The binder covered a patch of a putative lipoprotein from Liberibacter crescens, made up of one face of a helix, a short strand and the loop that follows it. The sequence used may be a single domain of the protein.

Target: MCACGYRKSSTNITNNQSLSTLENIAISAQKCWFKSKDPTFSAYRLEPELDSFSNKPRLLIVPKNNPEDLPLLVVQGEGSPLRLSIFGPLMSKNISYRISKDIQRWSTGKKEC

Starting antibody Fv: VH: EVQLQQSGAELVKPGASVKLSCTASGFTFILFYRHWVKQRPEQGLEWIGRIKLFSGKIKYDPKFQGKATITADTSSNTAYLQLSSLTSEDTAVYYCARGSIMSYWGQGTTLTVSS VL: DIVLTQSQKFMSTSVGDRVSVTCKASQNVDNFVAWYQQKPGQSPKALIYSASRRHSGVPDRFTGSGSGTDFTLTISNVQSEDLAEYFCQQADPDYRTFGGGTKLEIK

Predicted complex (target, then binder):
């Protein structure tokens, strides 16, 4: 079922762990999506921005060939306790179900693919 | 605890090259940028460049293009700064720092270029 | 290139005083300014980011302010351990520039 809204889709996950949650998501996503050479993610790469001046740490999914393009997915933390938002063009595609499920699992501290 | 351990002091002759190291512990090496900064007493702090360790993308200040080469070895958690064609202007303390907002700094490496 | 100017190279003060270190950017840098403290013989230590946010463990007497081109680090109730050189830094997404530094002496 891929009924998520185009580009405006987001998922909020409330977690009182701050930066360490995004670090776990980054490490797990790198392992499970990119190092595994999963064909679903073969056109993309991960770019962490965990200590930005905006005080909103985030992880970006960008085109592999031109990483300076606009991000296709953003996982962003904000507030205390930390609230995670997931948004971007990929969230309007079938891949969004897997992205949401994987990130929610990793946000609890689990590392399984 | 976050640590950036830099290599020891170097005394080198003009025209030579040197490779300085910065070894990370207490955090996941590839998740944070590494910066290199040069300090001379009368010149203050000068940003040399940084590497985004996750992607391998590097940016240099134009003043250091051709002088400095930043590399990294993920297996040893070590970032490197190589300086080529050394002159007396390269005599300085060199720091590495972690993160986009440079929250953690190494202890510095003193480089002296003298005949 | 963005130039950061700290017009006071040296400042002298006494314990208990209030001092302000200024930093002027050659063009608008929004609030992307940081402040560092370097005590004699030590590495720089991060004090302030985003113009006004203190790093963890930095005493409340250190306050950052400003936006755009004019930035100030204020040290209230100066302590003897505040003897240091203070640097501002701009941090656009890909590029860093430091101010020339201000040495604070305490009498």
């Amino acid at each position: 079922m891929c009924a998520c809204g185009y580009r405006k889709s987001s998922t909020n996950i409330t977690n009182n762990q701050s930066l360490s949650t995004l670090e776990n998501i980054a490490i797990s996503a790198q392992k499970c999506w990119f190092k595994s050479k999963d064909p679903t993610f073969s056109a993309y790469r991960l770019e962490p921005e965990l200590d930005s001046f905006s005080n909103k740490p985030r992880l970006l999914i960008v085109p592999k060939n031109n990483p300076e393009d606009l991000p296709l997915l953003v996982v962003q933390g904000e507030g205390s306790p930390l609230r995670l938002s997931i948004f971007g063009p990929l969230m309007s595609k079938n891949i969004s179900y897997r992205i949401s499920k994987d990130i929610q699992r990793w946000s609890t501290g689990k590392k399984e693919c | 605890e976050v640590q950036l351990q830099q290599s020891g002091a170097e005394l080198v002759k003009p025209g030579a090259s040197v490779k300085l190291s910065c070894t990370a512990s207490g955090f996941t090496f590839i998740l944070f940028y590494r910066h290199w900064v040069k300090q001379r007493p009368e010149q203050g702090l000068e940003w040399i460049g940084r590497i985004k360790l996750f992607s391998g993308k590097i940016k240099y200040d134009p003043k250091f293009q051709g002088k400095a080469t930043i590399t990294a070895d993920t297996s040893s958690n070590t970032a490197y700064l190589q300086l080529s064609s050394l002159t007396s202007e390269d005599t300085a303390v060199y720091y590495c720092a972690r993160g986009s907002i440079m929250s953690y700094w190494g202890q510095g490496t003193t480089l002296t270029v003298s005949s | 290139d963005i130039v950061l100017t700290q017009s006071q190279k040296f400042m002298s003060t006494s314990v208990g005083d209030r001092v302000s270190v200024t930093c002027k950017a050659s063009q608008n840098v929004d609030n992307f300014v940081a402040w560092y403290q370097q005590k004699p013989g030590q590495s720089p230590k991060a004090l302030i980011y985003s113009a006004s946010r203190r790093h963890s463990g930095v005493p409340d007497r250190f306050t950052g302010s400003g936006s755009g081109t004019d930035f100030t680090l204020t040290i209230s109730n100066v302590q003897s351990e505040d003897l240091a050189e203070y640097f501002c830094q701009q941090a656009d997404p890909d590029y860093r520039t430091f101010g020339g530094g201000t040495k604070l002496e305490i009498k």

Numbering is sequential along each chain. Binder residues are marked heavy or light, and unmarked residues belong to the target. The helix contributed L19, E23, A26, I27 and Q30, the strand R45 to P48, and the loop L50 to N55. All structures and all shifts in binding were computed, and none was checked by experiment. Each round altered the incumbent, the best design so far, and was compared with it.

## Round 1

Heavy S100W + light S50Y put aromatic rings into CDR-H3 and CDR-L2. The starting design had no reliable pose, so neither serine had known contacts. The pair was predicted to be deleterious. Placement remained uncertain, leaving no structural explanation.

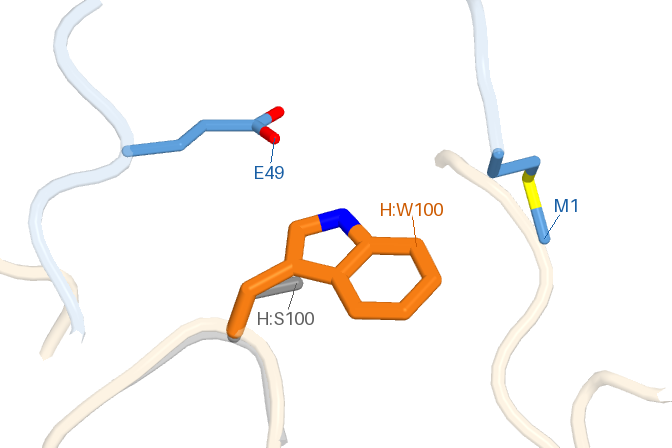
Heavy S100W near M1 and E49, with the old binder laid onto the new pose (old side chain gray, new one orange, target blue). The close-ups each come from a single predicted structure, whose polar contacts are dashed; the description keeps to bonds found in a majority of the models.

## Round 2

Heavy L31N + light V33I made a CDR-H1 position polar and slightly enlarged one in CDR-L1, both without known contacts. Computed binding went down. Again, no dependable pose emerged to show why.

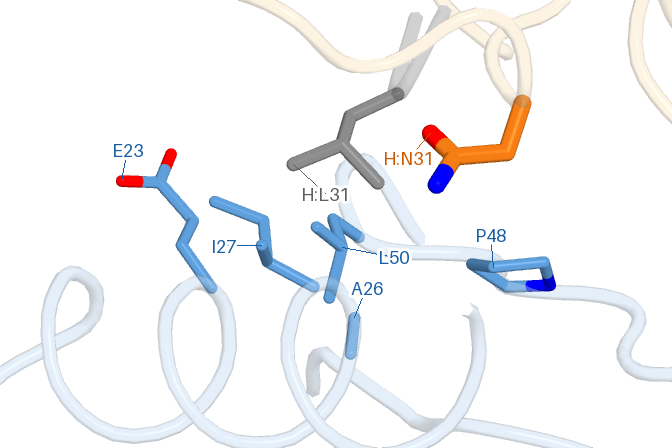
Heavy L31N with E23, A26, I27, P48 and L50.

## Round 3

Heavy F54H + heavy S55N + heavy G99S altered CDR-H2 and CDR-H3 of the still unplaced binder. The prediction was deleterious. Losing the hydrophobic phenylalanine may have mattered, but the pose stayed unresolved.

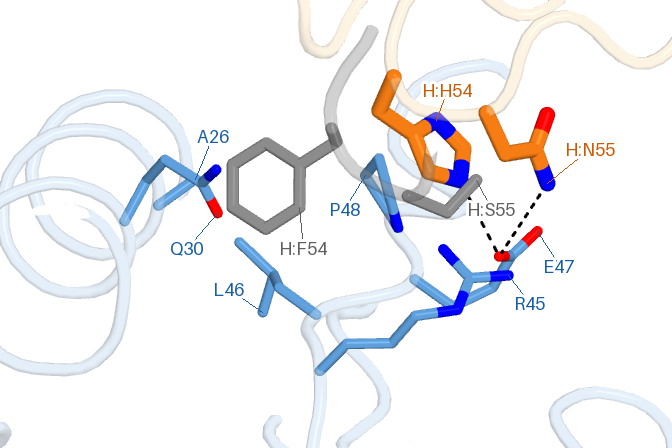
Heavy F54H and heavy S55N with A26, Q30 and R45 to P48.

## Round 4

Light V33I + light S50I added aliphatic bulk at two positions with no established partners. This was predicted to be neutral. The binder still had no settled placement, and the starting design remained the incumbent.

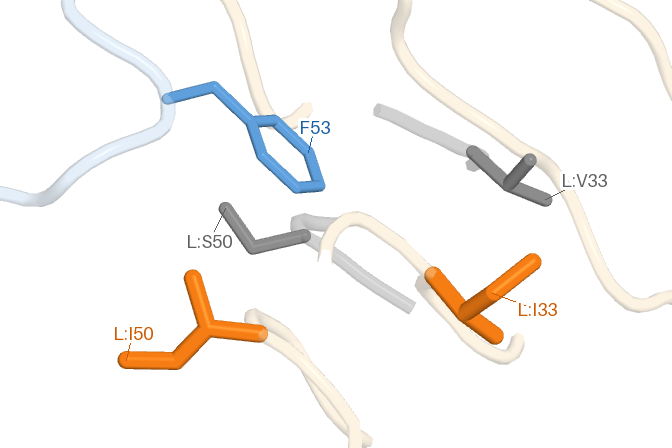
Light S50I and light V33I with F53.

## Round 5

Heavy I101T + light N31R replaced residues in CDR-H3 and CDR-L1 whose contacts were likewise unknown. Computed binding went up, and both changes were kept. A credible pose appeared, with heavy T101 against F53 and light R31 making no lasting contact. Threonine, smaller and more polar than isoleucine, may suit a loop that mixes an aromatic ring with polar groups, though it was not tested alone.

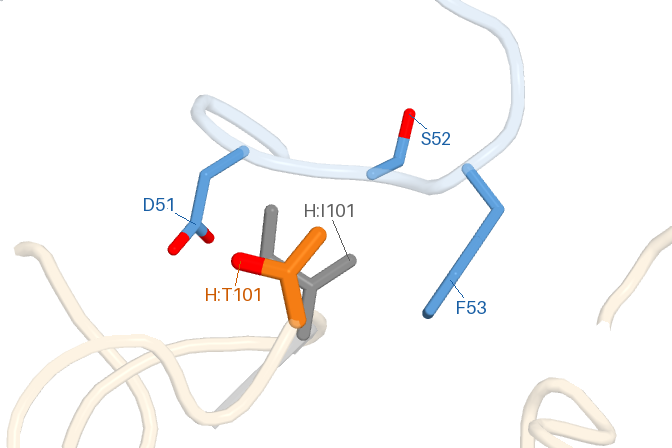
Heavy I101T with D51, S52 and F53.

## Round 6

In heavy F32Y + light A91G, the old phenylalanine had rested on L50 and D51, and the alanine on F53. The pair was predicted to be strongly beneficial and was carried forward. Heavy Y32 preserved the packing and added a hydrogen bond to E23, while light G91 only grazed F53. The new hydroxyl plausibly tied the helix to the loop, and removing the methyl may have given F53 room.

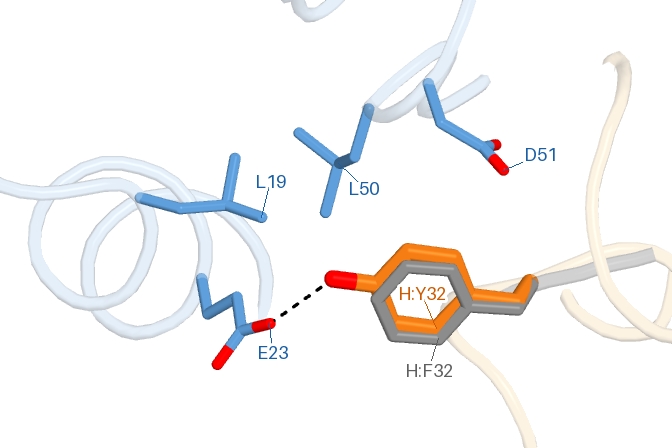
Heavy F32Y with L19, E23, L50 and D51.

## Round 7

Heavy S55R + light R53Y replaced a serine hydrogen-bonded to E47 and an arginine lying against N55. Computed binding fell. Heavy R55 bonded to the L46 backbone but lay against the like-charged R45, and light Y53 had no stable partner. Heavy K52 also left E47, and heavy T101 left S52. These losses may have outweighed the new bond.

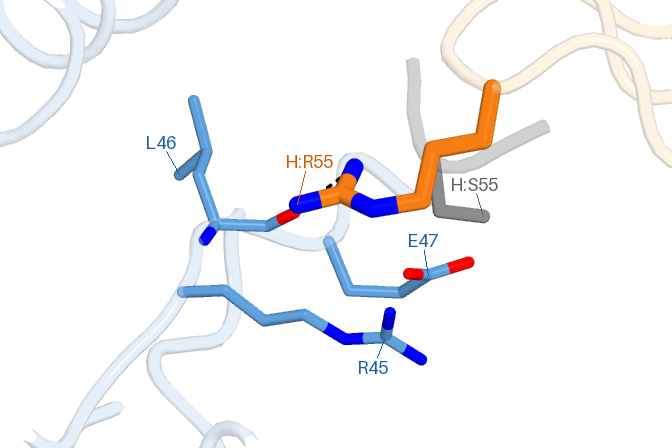
Heavy S55R with R45, L46 and E47.

## Round 8

Heavy G99F + light S50A changed a glycine that brushed D51 and a serine that touched F53 and bonded to its backbone. The predicted effect was neutral, so the incumbent stood. Heavy F99 packed on F53, but light A50 could not keep the hydrogen bond, and bonds from heavy S55 to E47 and heavy S100 to D51 disappeared. Added packing apparently offset lost polar contacts.

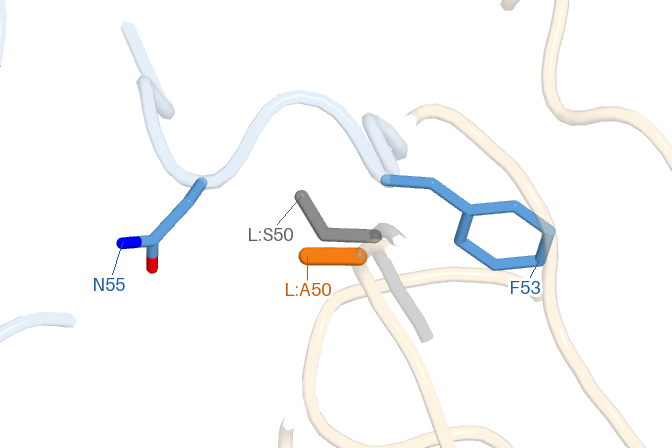
Light S50A with F53 and N55, the old binder laid onto the new pose.

## Round 9

Heavy Y33H + heavy S55R altered a tyrosine that skimmed E47, P48 and E49, and the serine bonded to E47. The combination was predicted to be deleterious. Heavy R55 formed a salt bridge with E47, still close to R45, while heavy H33 held no contact. Packing on E47 by heavy K52, on S52 by heavy T101 and on N55 by light R53 was lost. The salt bridge seemingly could not compensate.

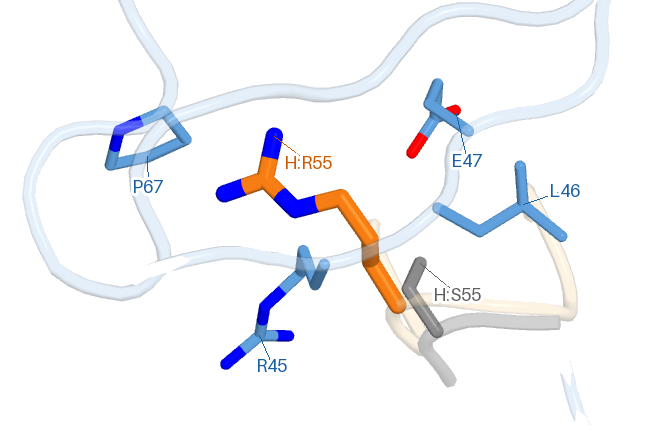
Heavy S55R with R45, L46, E47 and P67.

## Round 10

Heavy Y32F + heavy R98E + light F32W affected the tyrosine spanning E23, L50 and D51, an arginine grazing D51, and a phenylalanine on F53. Computed binding dropped sharply. No reliable pose survived. Removing the hydroxyl that reached E23 and putting an acid near D51 were both plausible causes, as was crowding by tryptophan.

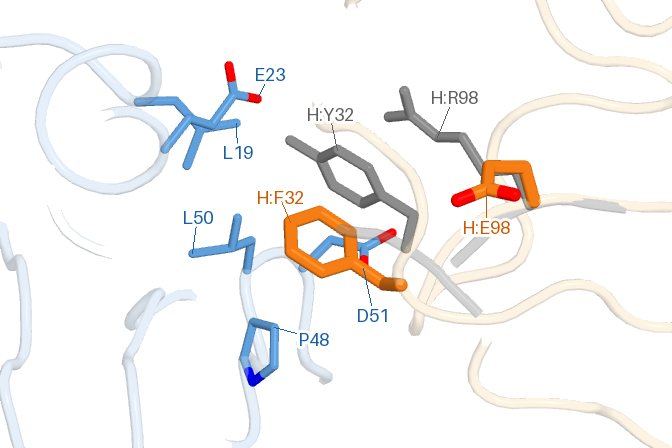
Heavy Y32F and heavy R98E with L19, E23, P48, L50 and D51, the variant laid onto the earlier design's pose.

## Round 11

Before heavy L31V + light G91W, the leucine had packed on E23, I27, P48 and L50, and the glycine had lightly touched F53. The prediction was strongly deleterious. The binder could no longer be placed with confidence. Valine may be too short to span helix and strand, or tryptophan too large beside F53.

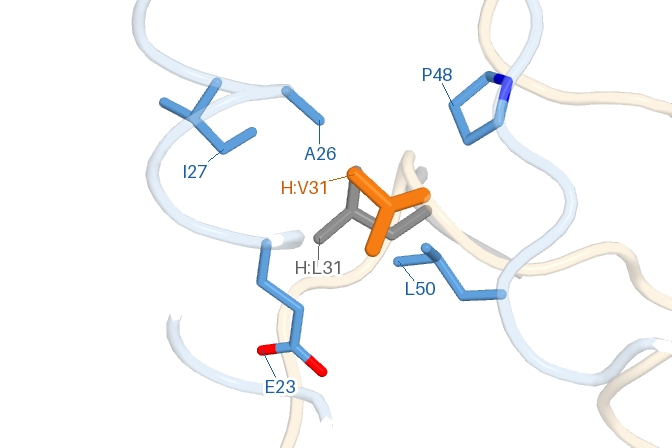
Heavy L31V with E23, A26, I27, P48 and L50.

## Round 12

Heavy K52F + heavy F54L replaced a lysine lying on E47 and a ring seated against Q30, L46 and P48. Computed binding went down steeply. The pose again became uncertain. The pair removed a positive charge beside an acid and a broad, flat packing surface, and either could have been responsible.

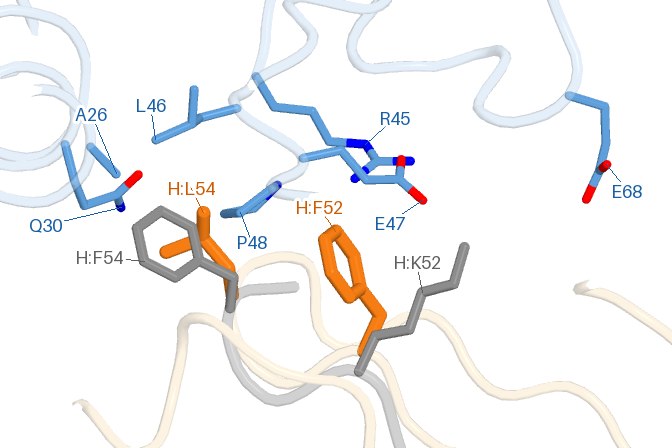
Heavy F54L and heavy K52F with A26, Q30, R45 to P48 and E68.

## Round 13

Heavy S100D + light F32Y + light Y49S changed three residues facing the loop. The serine had hydrogen-bonded with D51, the phenylalanine had packed on F53, and the framework tyrosine had touched F53 and bonded to N55. The set was predicted to be beneficial and became the incumbent.

Heavy D100 bonded to D51 backbone to backbone, light Y32 stayed on F53, and light S49 made no steady contact. Heavy T101 and heavy S103 gained contacts with D51, and heavy T28 with I27. An extra acid near D51 would ordinarily be unfavorable, so the gain may have come from the surrounding residues settling closer.

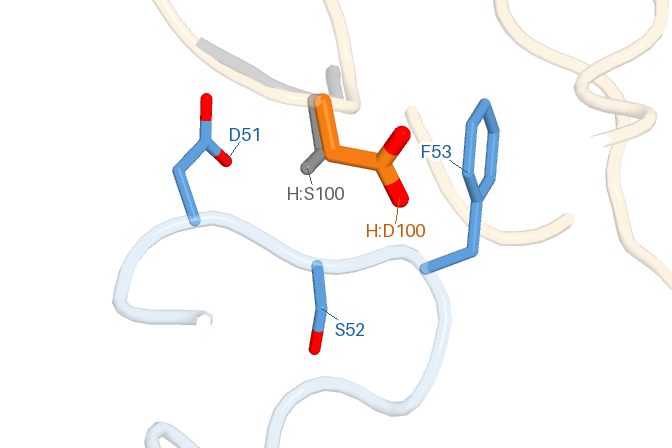
Heavy S100D with D51, S52 and F53.

## Round 14

Heavy R34I + heavy S55R replaced an arginine with no regular target contact and the serine, which by then touched R45 as well as bonding to E47. Computed binding rose, and both changes were retained. Heavy R55 made the E47 salt bridge and the L46 backbone bond together, despite nearby R45. Heavy I34 stayed off the target, but heavy T28 gained hydrogen bonds to E23.

Heavy S55R had been part of losing variants in rounds 7 and 9, so its value probably depended on context. Heavy R34I might have repositioned CDR-H1, or the round 13 changes might have prepared the site.

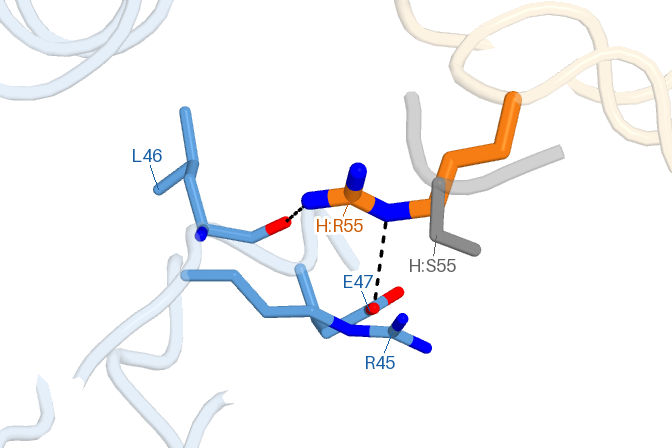
Heavy S55R with R45, L46 and E47.

## Round 15

Heavy L31F + light G91I enlarged the leucine that touched E23, A26, I27, P48 and L50, and the glycine at the edge of F53. This was predicted to be strongly deleterious. Heavy F31 kept all those partners but E23, and light I91 packed on F53. However, heavy D100 lost its bond to the F53 backbone and heavy T101 its hold on D51, suggesting that the bulk displaced the loop. As in round 11, the two positions changed together, so neither could be singled out.

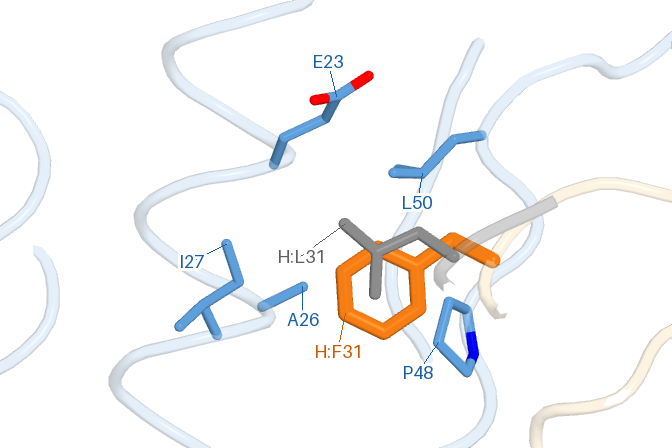
Heavy L31F with E23, A26, I27, P48 and L50.

## Round 16

Light A34F + light R96K altered an alanine packed on F53 and an arginine that just reached it. Computed binding was essentially unchanged, and neither change was kept. Light F34 still touched F53, whereas light K96 did not. A new salt bridge from heavy R98 to D51 may have balanced the loss of hydrogen bonds from heavy D100 and heavy T101.

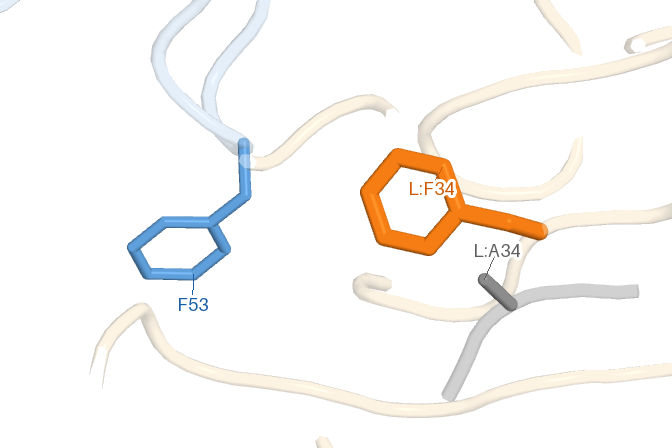
Light A34F with F53.

## Round 17

Heavy G56D + light V33F + light R53Y changed a glycine clear of the target, a valine grazing F53, and an arginine bonded to the S52 backbone. The prediction was deleterious. Heavy D56 found no partner, light F33 still only grazed F53, and light Y53 traded the backbone bond for packing on N55. Heavy D100 also lost its bond to F53, so a looser grip on the loop was a likely cause.

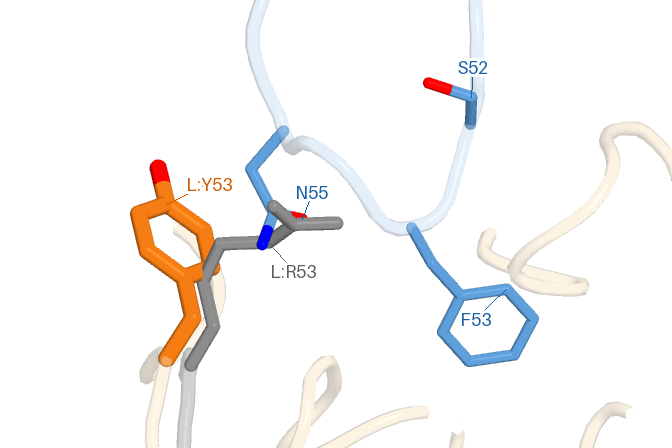
Light R53Y with S52, F53 and N55.

## The final design

The round 14 design was the best overall, with a confidently modelled interface and far better predicted binding than the start. It carried heavy F32Y + R34I + S55R + S100D + I101T and light N31R + F32Y + Y49S + A91G.

Final sequences: VH: EVQLQQSGAELVKPGASVKLSCTASGFTFILYYIHWVKQRPEQGLEWIGRIKLFRGKIKYDPKFQGKATITADTSSNTAYLQLSSLTSEDTAVYYCARGDTMSYWGQGTTLTVSS VL: DIVLTQSQKFMSTSVGDRVSVTCKASQNVDRYVAWYQQKPGQSPKALISSASRRHSGVPDRFTGSGSGTDFTLTISNVQSEDLAEYFCQQGDPDYRTFGGGTKLEIK

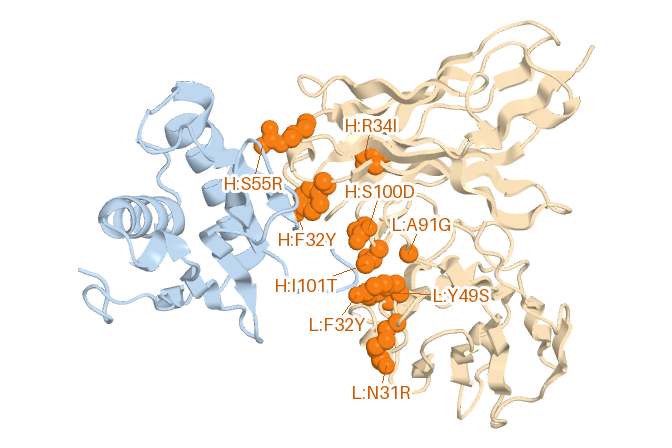
The whole final complex, target pale blue and binder pale orange, with side chains that differ from the start as orange spheres.

## What this target wants

Every round combined changes, so preferences at single positions are inferences. Across the helix and strand, the predictions favored hydrophobic packing: a mid-sized leucine at heavy 31 against A26, I27, P48 and L50, and phenylalanine at heavy 54 against Q30, L46 and P48. They favored hydroxyls for E23, supplied by heavy T28 and heavy Y32. E47 took a hydrogen bond or salt bridge from heavy 55, although arginine there lay close to R45 and featured in a gain in only one setting.

At the loop, the predictions favored small polar residues. Heavy D100, T101 and S103 bonded to D51, heavy D100 and light S50 to the F53 backbone, and light R53 to the S52 backbone. The F53 ring was enclosed by heavy T101, light Y32 and the small light A34 and S49, with glycine at light 91 leaving space.

More bulk around F53 brought no predicted gain. The predictions argued against combinations that resized heavy 31 while filling light 91, removed the heavy 32 hydroxyl while making heavy 98 acidic, replaced heavy K52 and F54, or put tyrosine at light 53.